Minibinder designs against a Burkholderia cepacia complex winged helix-turn-helix transcriptional regulator

Target sequence: MKKQRLLPVSPHPIVRAERLIGDRWSLSILYDIFLGIRRFCLLQKDLGIASNILSNRLQQLVEGGLLQPAAPTCGATHAEYVLTRRGAALQPVIVALGRWAEENPPVQPE

Starting binder sequence: MRERERERERRERILETNKRVLLEQAERNKEDYRRQGLSEEEVERLYQQFLRDIDWFAEQGLKRIEREEERERQ

Structure prediction before any mutation:
């Protein structure tokens, strides 16, 4: 009937963040949005993600207040997505992860 | 060939527009830091870090365009 159920707000800030952006795709989607890649088809191409999965994740980011749709009404079948102010405040987090990854390359098998 | 050049130019314009949005956020951040009581020295340091982060994103966007152009040449 209802969604699985709404989880109570965690008192732990890191858990609150995890619930918004801790899945496999959300940070990669947000990264592309920060780069100005806003159209569904471009996100899909860049991420290599199935269209139903991308649609679901974008909806969850919208419901989480990080993105908002900017859908053209005429002739377009796919929405564009832009950052909210709340979403834009994630810039330092995304950059810190990216810089960390640049400085800490993956462990390579020998 | 000419279509690829127009697409690159569109991607570059999108990056510039997005950079402008983030620069506006950087200015709003300074107001927030002052309201928190940070010294002007601390405000300037955090502002400059935010600007470097914006430059990091611009660089990543350009690198991505270059990689896509290289793949399309093959």
């Amino acid at each position: 009937m209802k969604k699985q159920r709404l989880l109570p707000v965690s008192p732990h800030p890191i858990v609150r963040a995890e619930r918004l952006i801790g899945d496999r795709w959300s940070l990669s989607i947000l990264y592309d949005i920060f780069l100005g890649i806003r159209r569904f088809c471009l996100l899909q191409k860049d991420l290599g993600i199935a269209s139903n999965i991308l649609s679901n994740r974008l909806q969850q980011l919208v419901e989480g207040g990080l993105l908002q749709p900017a859908a053209p009404t005429c002739g377009a079948t796919h929405a564009e997505y832009v950052l909210t102010r709340r979403g834009a405040a994630l810039q330092p987090v995304i950059v810190a992860l990216g810089r960390w990854a640049e400085e800490n390359p993956p462990v390579q098998p020998e | 060939m000419r279509e690829r050049e127009r697409e690159r130019e569109r991607r570059e314009r999108i990056l510039e527009t997005n950079k402008r949005v983030l620069l506006e956020q950087a200015e709003r951040n300074k107001e927030d830091y002052r309201r928190q009581g940070l010294s002007e020295e601390e405000v300037e340091r955090l502002y400059q870090q935010f600007l470097r982060d914006i430059d990091w994103f611009a660089e990543q966007g350009l690198k991505r365009i270059e990689r896509e152009e290289e793949r399309e040449r093959q």

All structures and binding outcomes described here were computed predictions, not experimental measurements.

1. W56D replaced a tryptophan in the binder's second helix with aspartate. The starting design had no reliable placement on the target, so Trp56 had no assignable contacts. The binder carrying W56D underperformed the starting design in predicted binding. Its placement was also uncertain, leaving no contacts to explain the decline.

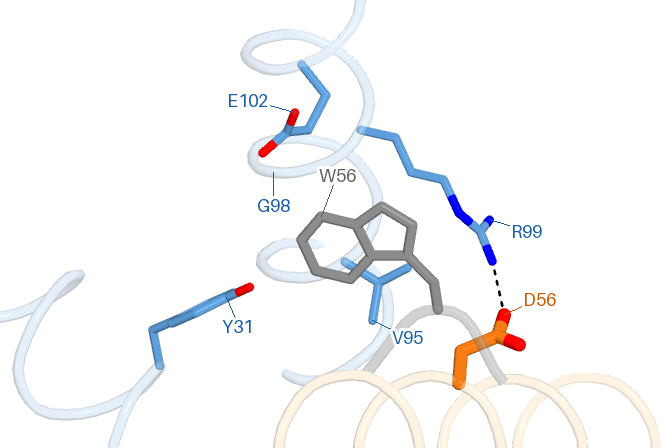
W56D is shown with target Tyr31, Val95, Gly98, Arg99 and Glu102, with the old side chain gray, the new one orange and target residues blue. In every panel, a dashed line is a polar contact in that particular model; only those that persist from model to model count as bonds in the text.

2. D53M, Q60N and R64Q removed two charges and shortened a glutamine in the second helix, where the original contacts were likewise unknown. The replacements compromised predicted affinity. This design also lacked a dependable pose, so the cause was unclear, and the starting design was kept.

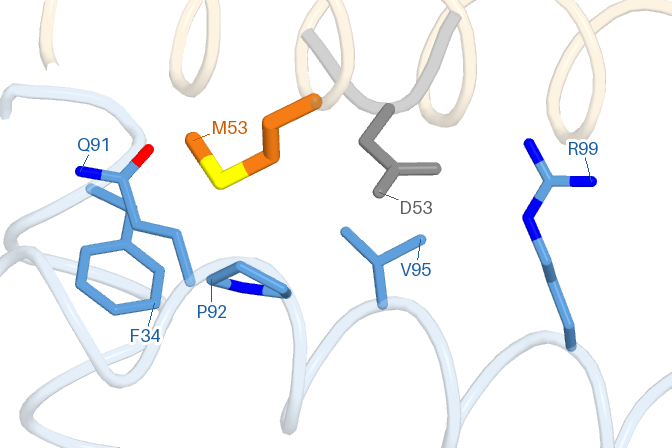
D53M is shown with target Phe34, Gln91, Pro92, Val95 and Arg99.

3. I14G removed a branched side chain, of unknown contacts, from the first helix. It was strongly favorable for predicted binding and was carried forward. The binder now adopted a confident pose, with Gly14 just grazing target loop residues Gly36 and Arg38. Isoleucine had probably been too bulky to let the helix settle against this loop.

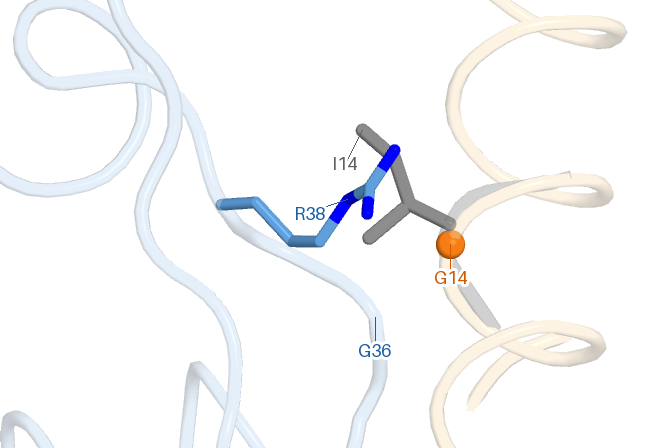
I14G is shown with target Gly36 and Arg38, with the earlier binder superimposed on this design.

4. R28D and G61A changed one residue in each helix. Binder Arg28 had sat near the similarly positive target Arg85, and Gly61 had only brushed target Leu35. Predicted binding was higher, and both replacements were kept. Asp28 formed a salt bridge with Arg85 and Ala61 packed against Leu35, although binder Leu22 lost contact with target Phe34. Turning repulsion into attraction and filling a small hydrophobic gap could each have helped.

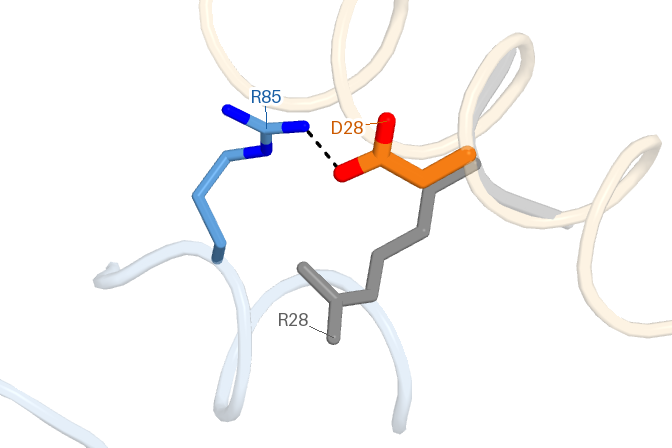
R28D is shown with target Arg85.

5. F50Y and F57Y added hydroxyls to two rings in the second helix. Phe50 had lain against target Gln91 and Pro92, and Phe57 among target Tyr31, Phe34, Gln91, Ile94 and Val95. This binder fell far short of the best design so far in predicted binding. Both tyrosines kept those contacts, and Tyr50 added a hydrogen bond to the backbone of target Ala88, but the first helix lost contacts with target Gly36 and Arg38. Burying a hydroxyl at position 57 may have been costly, though neither replacement was tested alone.

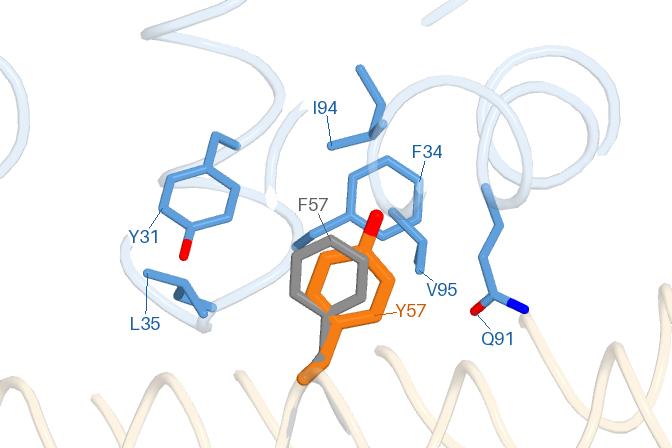
F57Y is shown with target Tyr31, Phe34, Leu35, Gln91, Ile94 and Val95.

6. D53G removed a second-helix aspartate that had rested on target Gln91 and Val95 and formed a salt bridge with target Arg99. The replacement left predicted affinity about the same and was not adopted here. Gly53 hardly reached the target, and binder Thr17 lost its hydrogen bond to target Arg38. The aspartate's contacts apparently brought little net benefit.

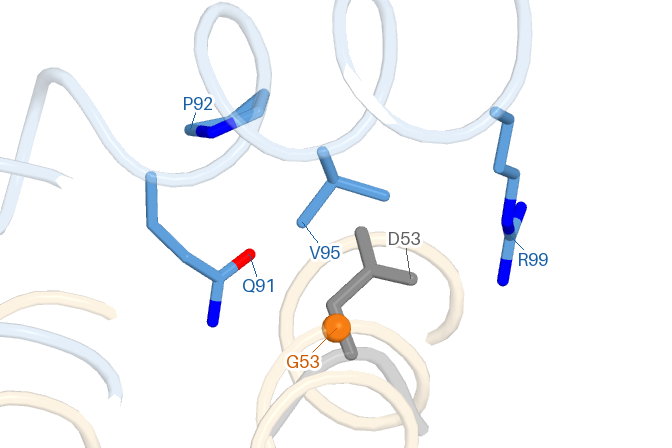
D53G is shown with target Gln91, Pro92, Val95 and Arg99.

7. R11T, G14Q and R64Y spanned both helices. Arg11 had leaned on target Ile37, Gly14 had skimmed target Gly36 and Arg38, and Arg64 had formed salt bridges with target Asp32 and Asp46. The combination was strongly unfavorable for predicted binding. Thr11 made only faint contact, Gln14 pressed against Gly36 and Arg38, and Tyr64 traded the salt bridges for packing against target Leu35 and Ile37. Renewed crowding at position 14 and lost charge pairing were both plausible causes.

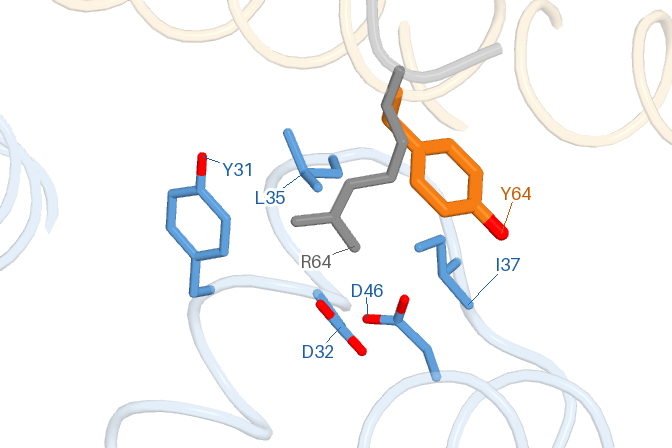
R64Y is shown with target Tyr31, Asp32, Leu35, Ile37 and Asp46.

8. F50W, D53G and F57L altered the second helix, where all three old residues had met the target helix around Gln91, with Phe57 also reaching target Tyr31 and Phe34. Predicted binding was much lower. Trp50 spread onto target Ala88 and Ala89, but Leu57 no longer reached target Tyr31 or Ile94, and several first-helix contacts disappeared. Since D53G alone had been neutral, the aromatic replacements were the likelier cause, with leucine perhaps underfilling the hydrophobic patch.

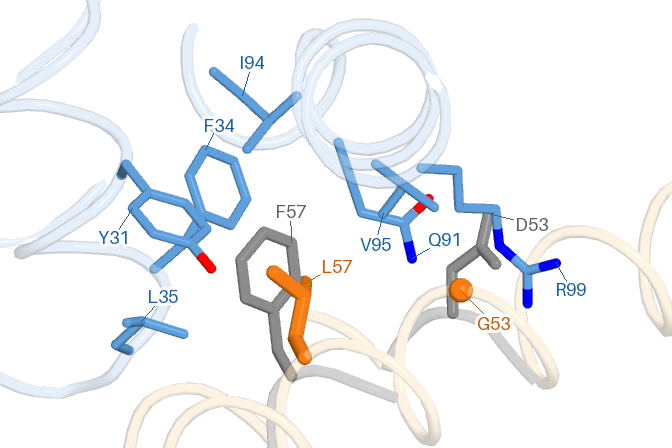
F57L and D53G are shown with target Tyr31, Phe34, Gln91, Ile94, Val95 and Arg99.

9. Q25L and F50W replaced a first-helix glutamine lying on target Ala88 and Ala89 and the phenylalanine beside target Gln91 and Pro92. This binder roughly matched the best design so far in predicted binding and was not adopted. Both new residues kept the old contacts. Position 50 thus appeared to accept a larger ring, pointing to F57L as the likeliest liability in design 8.

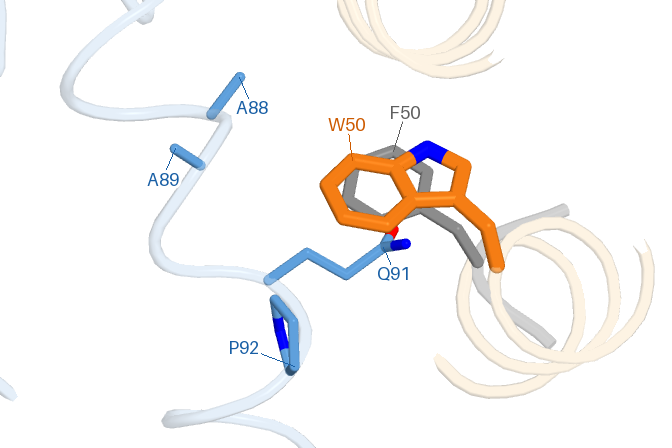
F50W is shown with target Ala88, Ala89, Gln91 and Pro92.

10. F50D and E68R introduced one charge and reversed another in the second helix. Phe50 had covered target Gln91 and Pro92, while Glu68 had sat near the similarly negative target Asp46. The replacements severely compromised predicted affinity. Asp50 scarcely touched Gln91, Arg68 found no lasting partner, and binder Arg10 and Arg11 lost their packing against the target loop. Losing the ring probably outweighed any relief of repulsion.

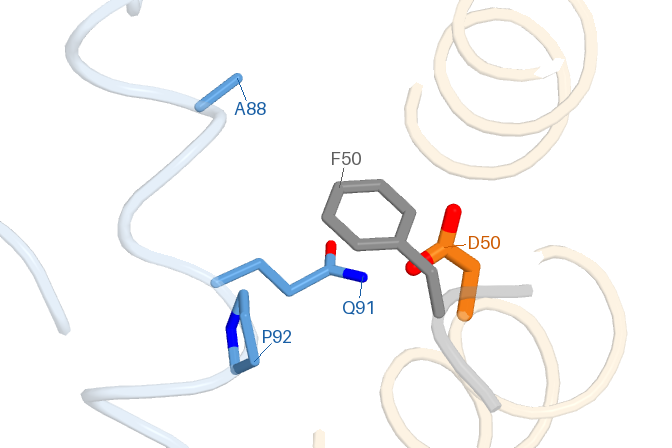
F50D is shown with target Ala88, Gln91 and Pro92.

11. N18Q, D53E and Q60E were chemically conservative replacements across both helices. Asn18 had hydrogen-bonded to the backbone of target Ile33 and Phe34 and touched target Leu83. Asp53 had paired with target Arg99, and Gln60 had brushed target Tyr31 and Leu35. The set was strongly unfavorable for predicted binding. Gln18 still packed but lost the backbone bonds, Glu53 exchanged the salt bridge for a hydrogen bond to target Gln91, and Glu60 lay near target Glu102. An amide too long for the backbone site, or the new repulsion, could have accounted for the drop.

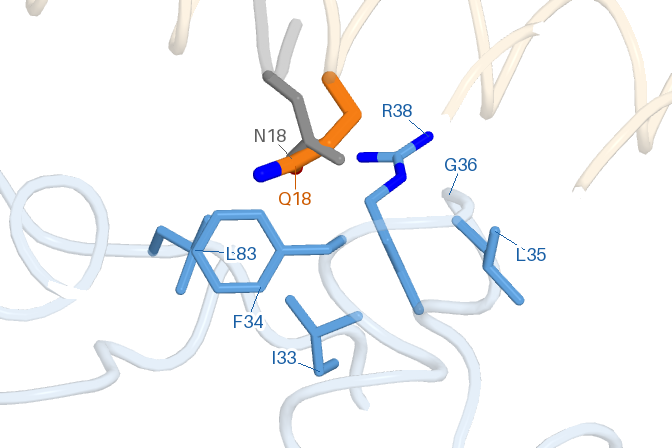
N18Q is shown with target Ile33, Phe34, Leu35, Gly36, Arg38 and Leu83.

12. R13V, E24Y and Q25F made the first helix more hydrophobic. Arg13 had grazed target Arg38, Glu24 had held target Arg85 through a salt bridge, packing and a backbone hydrogen bond, and Gln25 had covered target Ala88 and Ala89. Predicted binding was much lower. Val13 and Tyr24 made no stable contact, while Phe25 shifted onto target Thr84, Arg85 and Ala88. The lost charge pair may have mattered, or the bulky rings may have displaced the helix, which also lost contacts at positions 10, 11 and 15.

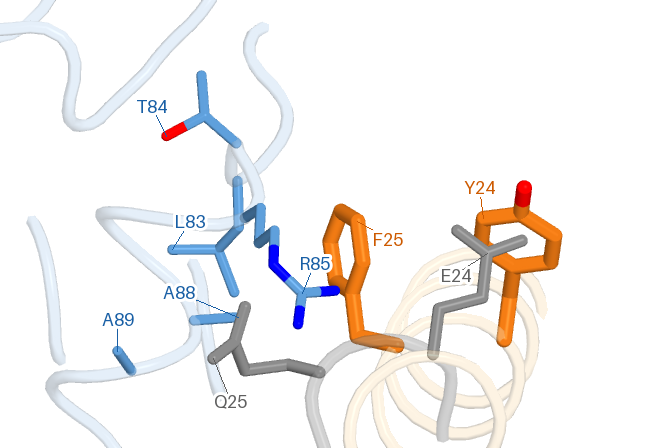
Q25F and E24Y are shown with target Leu83, Thr84, Arg85, Ala88 and Ala89.

13. T17D, D53G and R64K changed three residues facing target charges. Thr17 in the first helix had hydrogen-bonded to target Arg38, while Asp53 had paired with target Arg99, and Arg64 with target Asp32 and Asp46. This binder outperformed the best design so far in predicted binding, and all three replacements were carried forward. Asp17 formed a salt bridge with Arg38, and Lys64 kept the bridge to Asp46, gave up Asp32 and packed against target Ile37. Gly53 made little contact and had been neutral alone, so the gain probably came from Asp17, Lys64 or both.

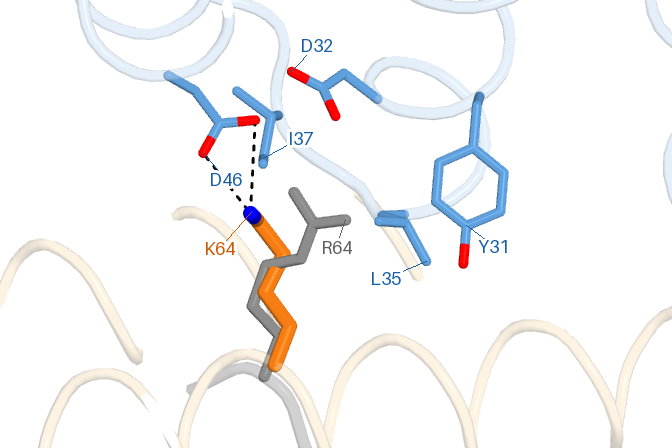
R64K is shown with target Tyr31, Asp32, Leu35, Ile37 and Asp46.

14. N18T, E24H and D28E altered the first helix, where Asn18 had bonded to the backbone of target Ile33 and Phe34 and both acids had paired with target Arg85. The replacements compromised predicted affinity. Thr18 merely rested on Phe34 and His24 had no steady partner, though Glu28 kept its salt bridge and the binder's own Asp32 gained one to Arg85. With that arginine still paired, the missing backbone bonds were a plausible cause, as in design 11, but their effect was not isolated.

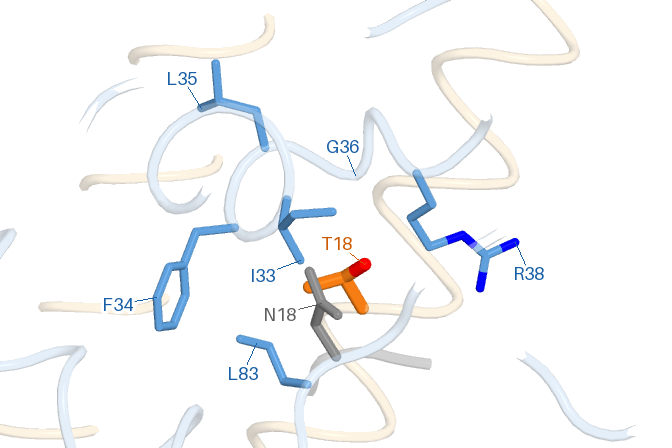
N18T is shown with target Ile33, Phe34, Leu35, Gly36, Arg38 and Leu83.

15. R11Q replaced the first-helix arginine that had leaned on target Ile37. It was about neutral for predicted binding and was not adopted. Gln11 kept that contact, touched target Gly36 and hydrogen-bonded to the backbone of target Leu35, while binder Glu7 gained a salt bridge with target Lys45. Position 11 apparently needed no charge, and the added polar contacts may have only replaced interactions with water.

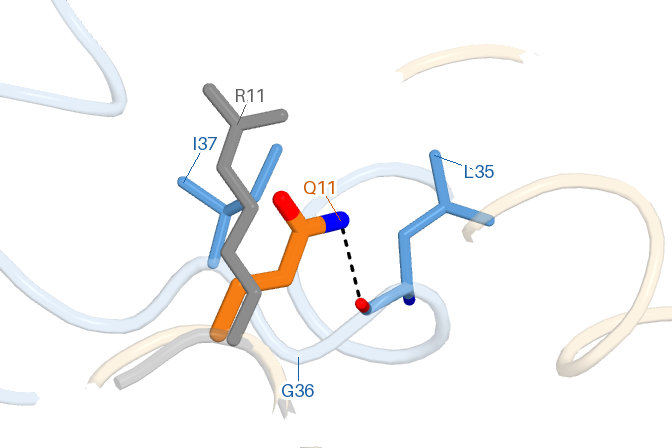
R11Q is shown with target Leu35, Gly36 and Ile37.

16. R2T and Q25L changed the first helix, where Arg2 had made no lasting contact and Gln25 had lain on target Ala88 and Ala89. Predicted binding held steady, and neither replacement was kept. Thr2 remained unengaged and Leu25 covered the same alanines. Binder Val21 and Glu24 lost packing against target Arg85, and Glu24 also lost its backbone hydrogen bond, suggesting that these contacts were dispensable while the salt bridges remained.

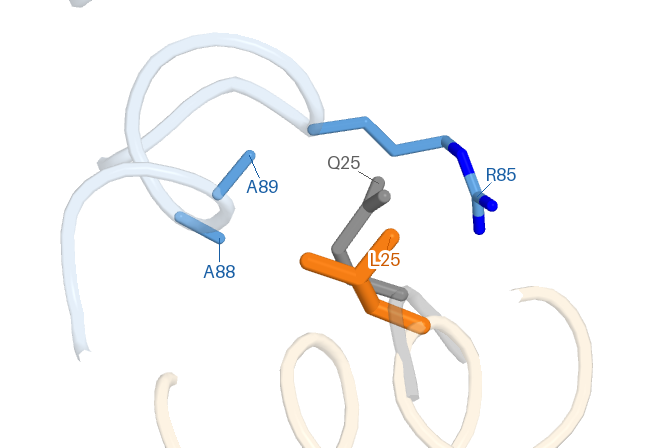
Q25L is shown with target Arg85, Ala88 and Ala89.

17. E12R and Q25N reversed a first-helix charge that had no steady target partner and shortened the side chain over target Ala88 and Ala89. This binder underperformed the best design so far in predicted binding. Arg12 stayed unengaged, while Asn25 left Ala89, packed against target Arg85 and hydrogen-bonded to its backbone. The other lost contacts matched those tolerated in design 16, so poorer coverage of the alanines was a possible cause, although an effect of the charge reversal could not be excluded.

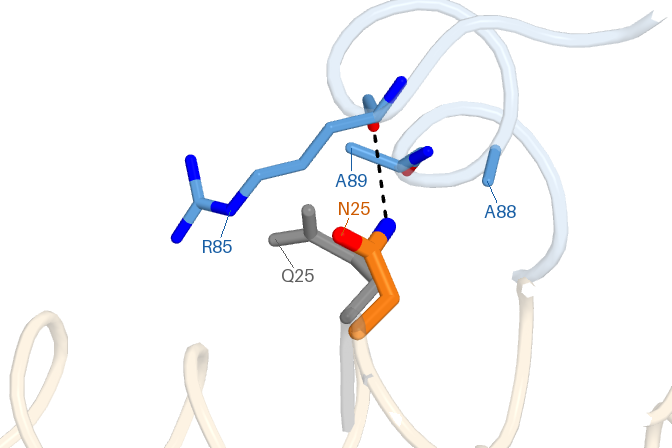
Q25N is shown with target Arg85, Ala88 and Ala89.

18. R11Q, V21L and Q25L all lay in the first helix. Arg11 had touched target Ile37, Val21 target Arg85, and Gln25 target Ala88 and Ala89. The replacements left predicted affinity essentially unchanged and were not adopted. Gln11 again bonded to the backbone of target Leu35, and Leu25 covered the alanines. Leu21 moved onto target Leu83 and Ala88, while binder Asn18 lost contact with Leu83 but kept its hydrogen bonds. Packing seemed to have been redistributed without net gain.

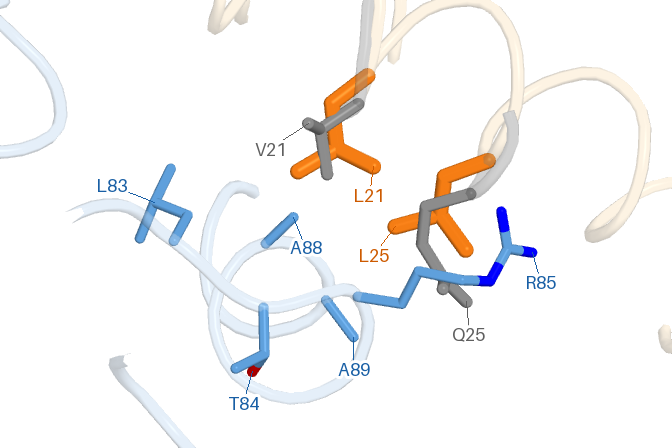
V21L and Q25L are shown with target Leu83, Thr84, Arg85, Ala88 and Ala89.

The best design overall was design 13, carrying I14G, T17D, R28D, D53G, G61A and R64K. It had a confidently modelled interface and far better predicted binding than the starting design.

Final binder sequence: MRERERERERRERGLEDNKRVLLEQAEDNKEDYRRQGLSEEEVERLYQQFLRGIDWFAEQALKKIEREEERERQ

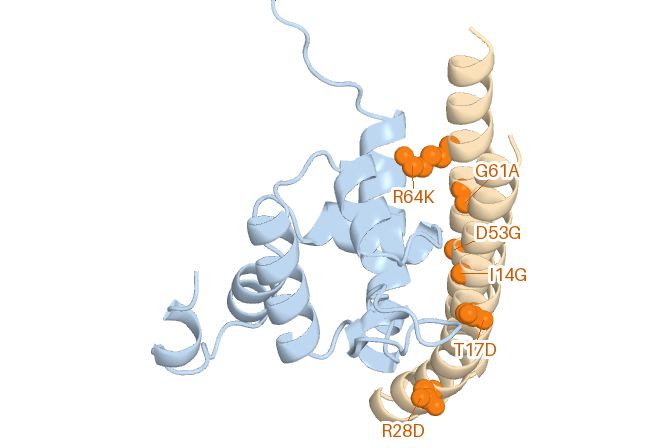
The final complex is shown with the target pale blue, the binder pale orange and the side chains that differ from the start as orange spheres.

In the binder's first helix, the predictions favored glycine at position 14, leaving room for the target loop at Gly36 and Arg38. This was the only gain traced to a single replacement. The better designs also had Asp17 facing target Arg38, Asn18 bonding to the backbone of target Ile33 and Phe34, and acids at positions 24 and 28 around target Arg85. Position 25 accepted glutamine or leucine over target Ala88 and Ala89, position 11 arginine or glutamine, and position 21 valine or leucine.

In the second helix, the predictions favored phenylalanine or tryptophan at position 50 against target Gln91 and Pro92, and Phe57 in the hydrophobic patch of target Tyr31, Phe34, Ile94 and Val95. The best design also placed Trp56 against target Tyr31, Val95, Gly98 and Arg99, a small Ala61 on target Leu35, and a positive Lys64 beside target Asp46. Position 53 needed no side chain.

The predictions argued against bulk at position 14 and aspartate at position 56. With less certainty, because the replacements came in groups, they also disfavored changing Asn18, removing the acid at 24 or the charge at 64, putting asparagine or phenylalanine at 25, losing the ring at 50, putting tyrosine or leucine at 57, and placing like charges beside target Arg85 or Glu102.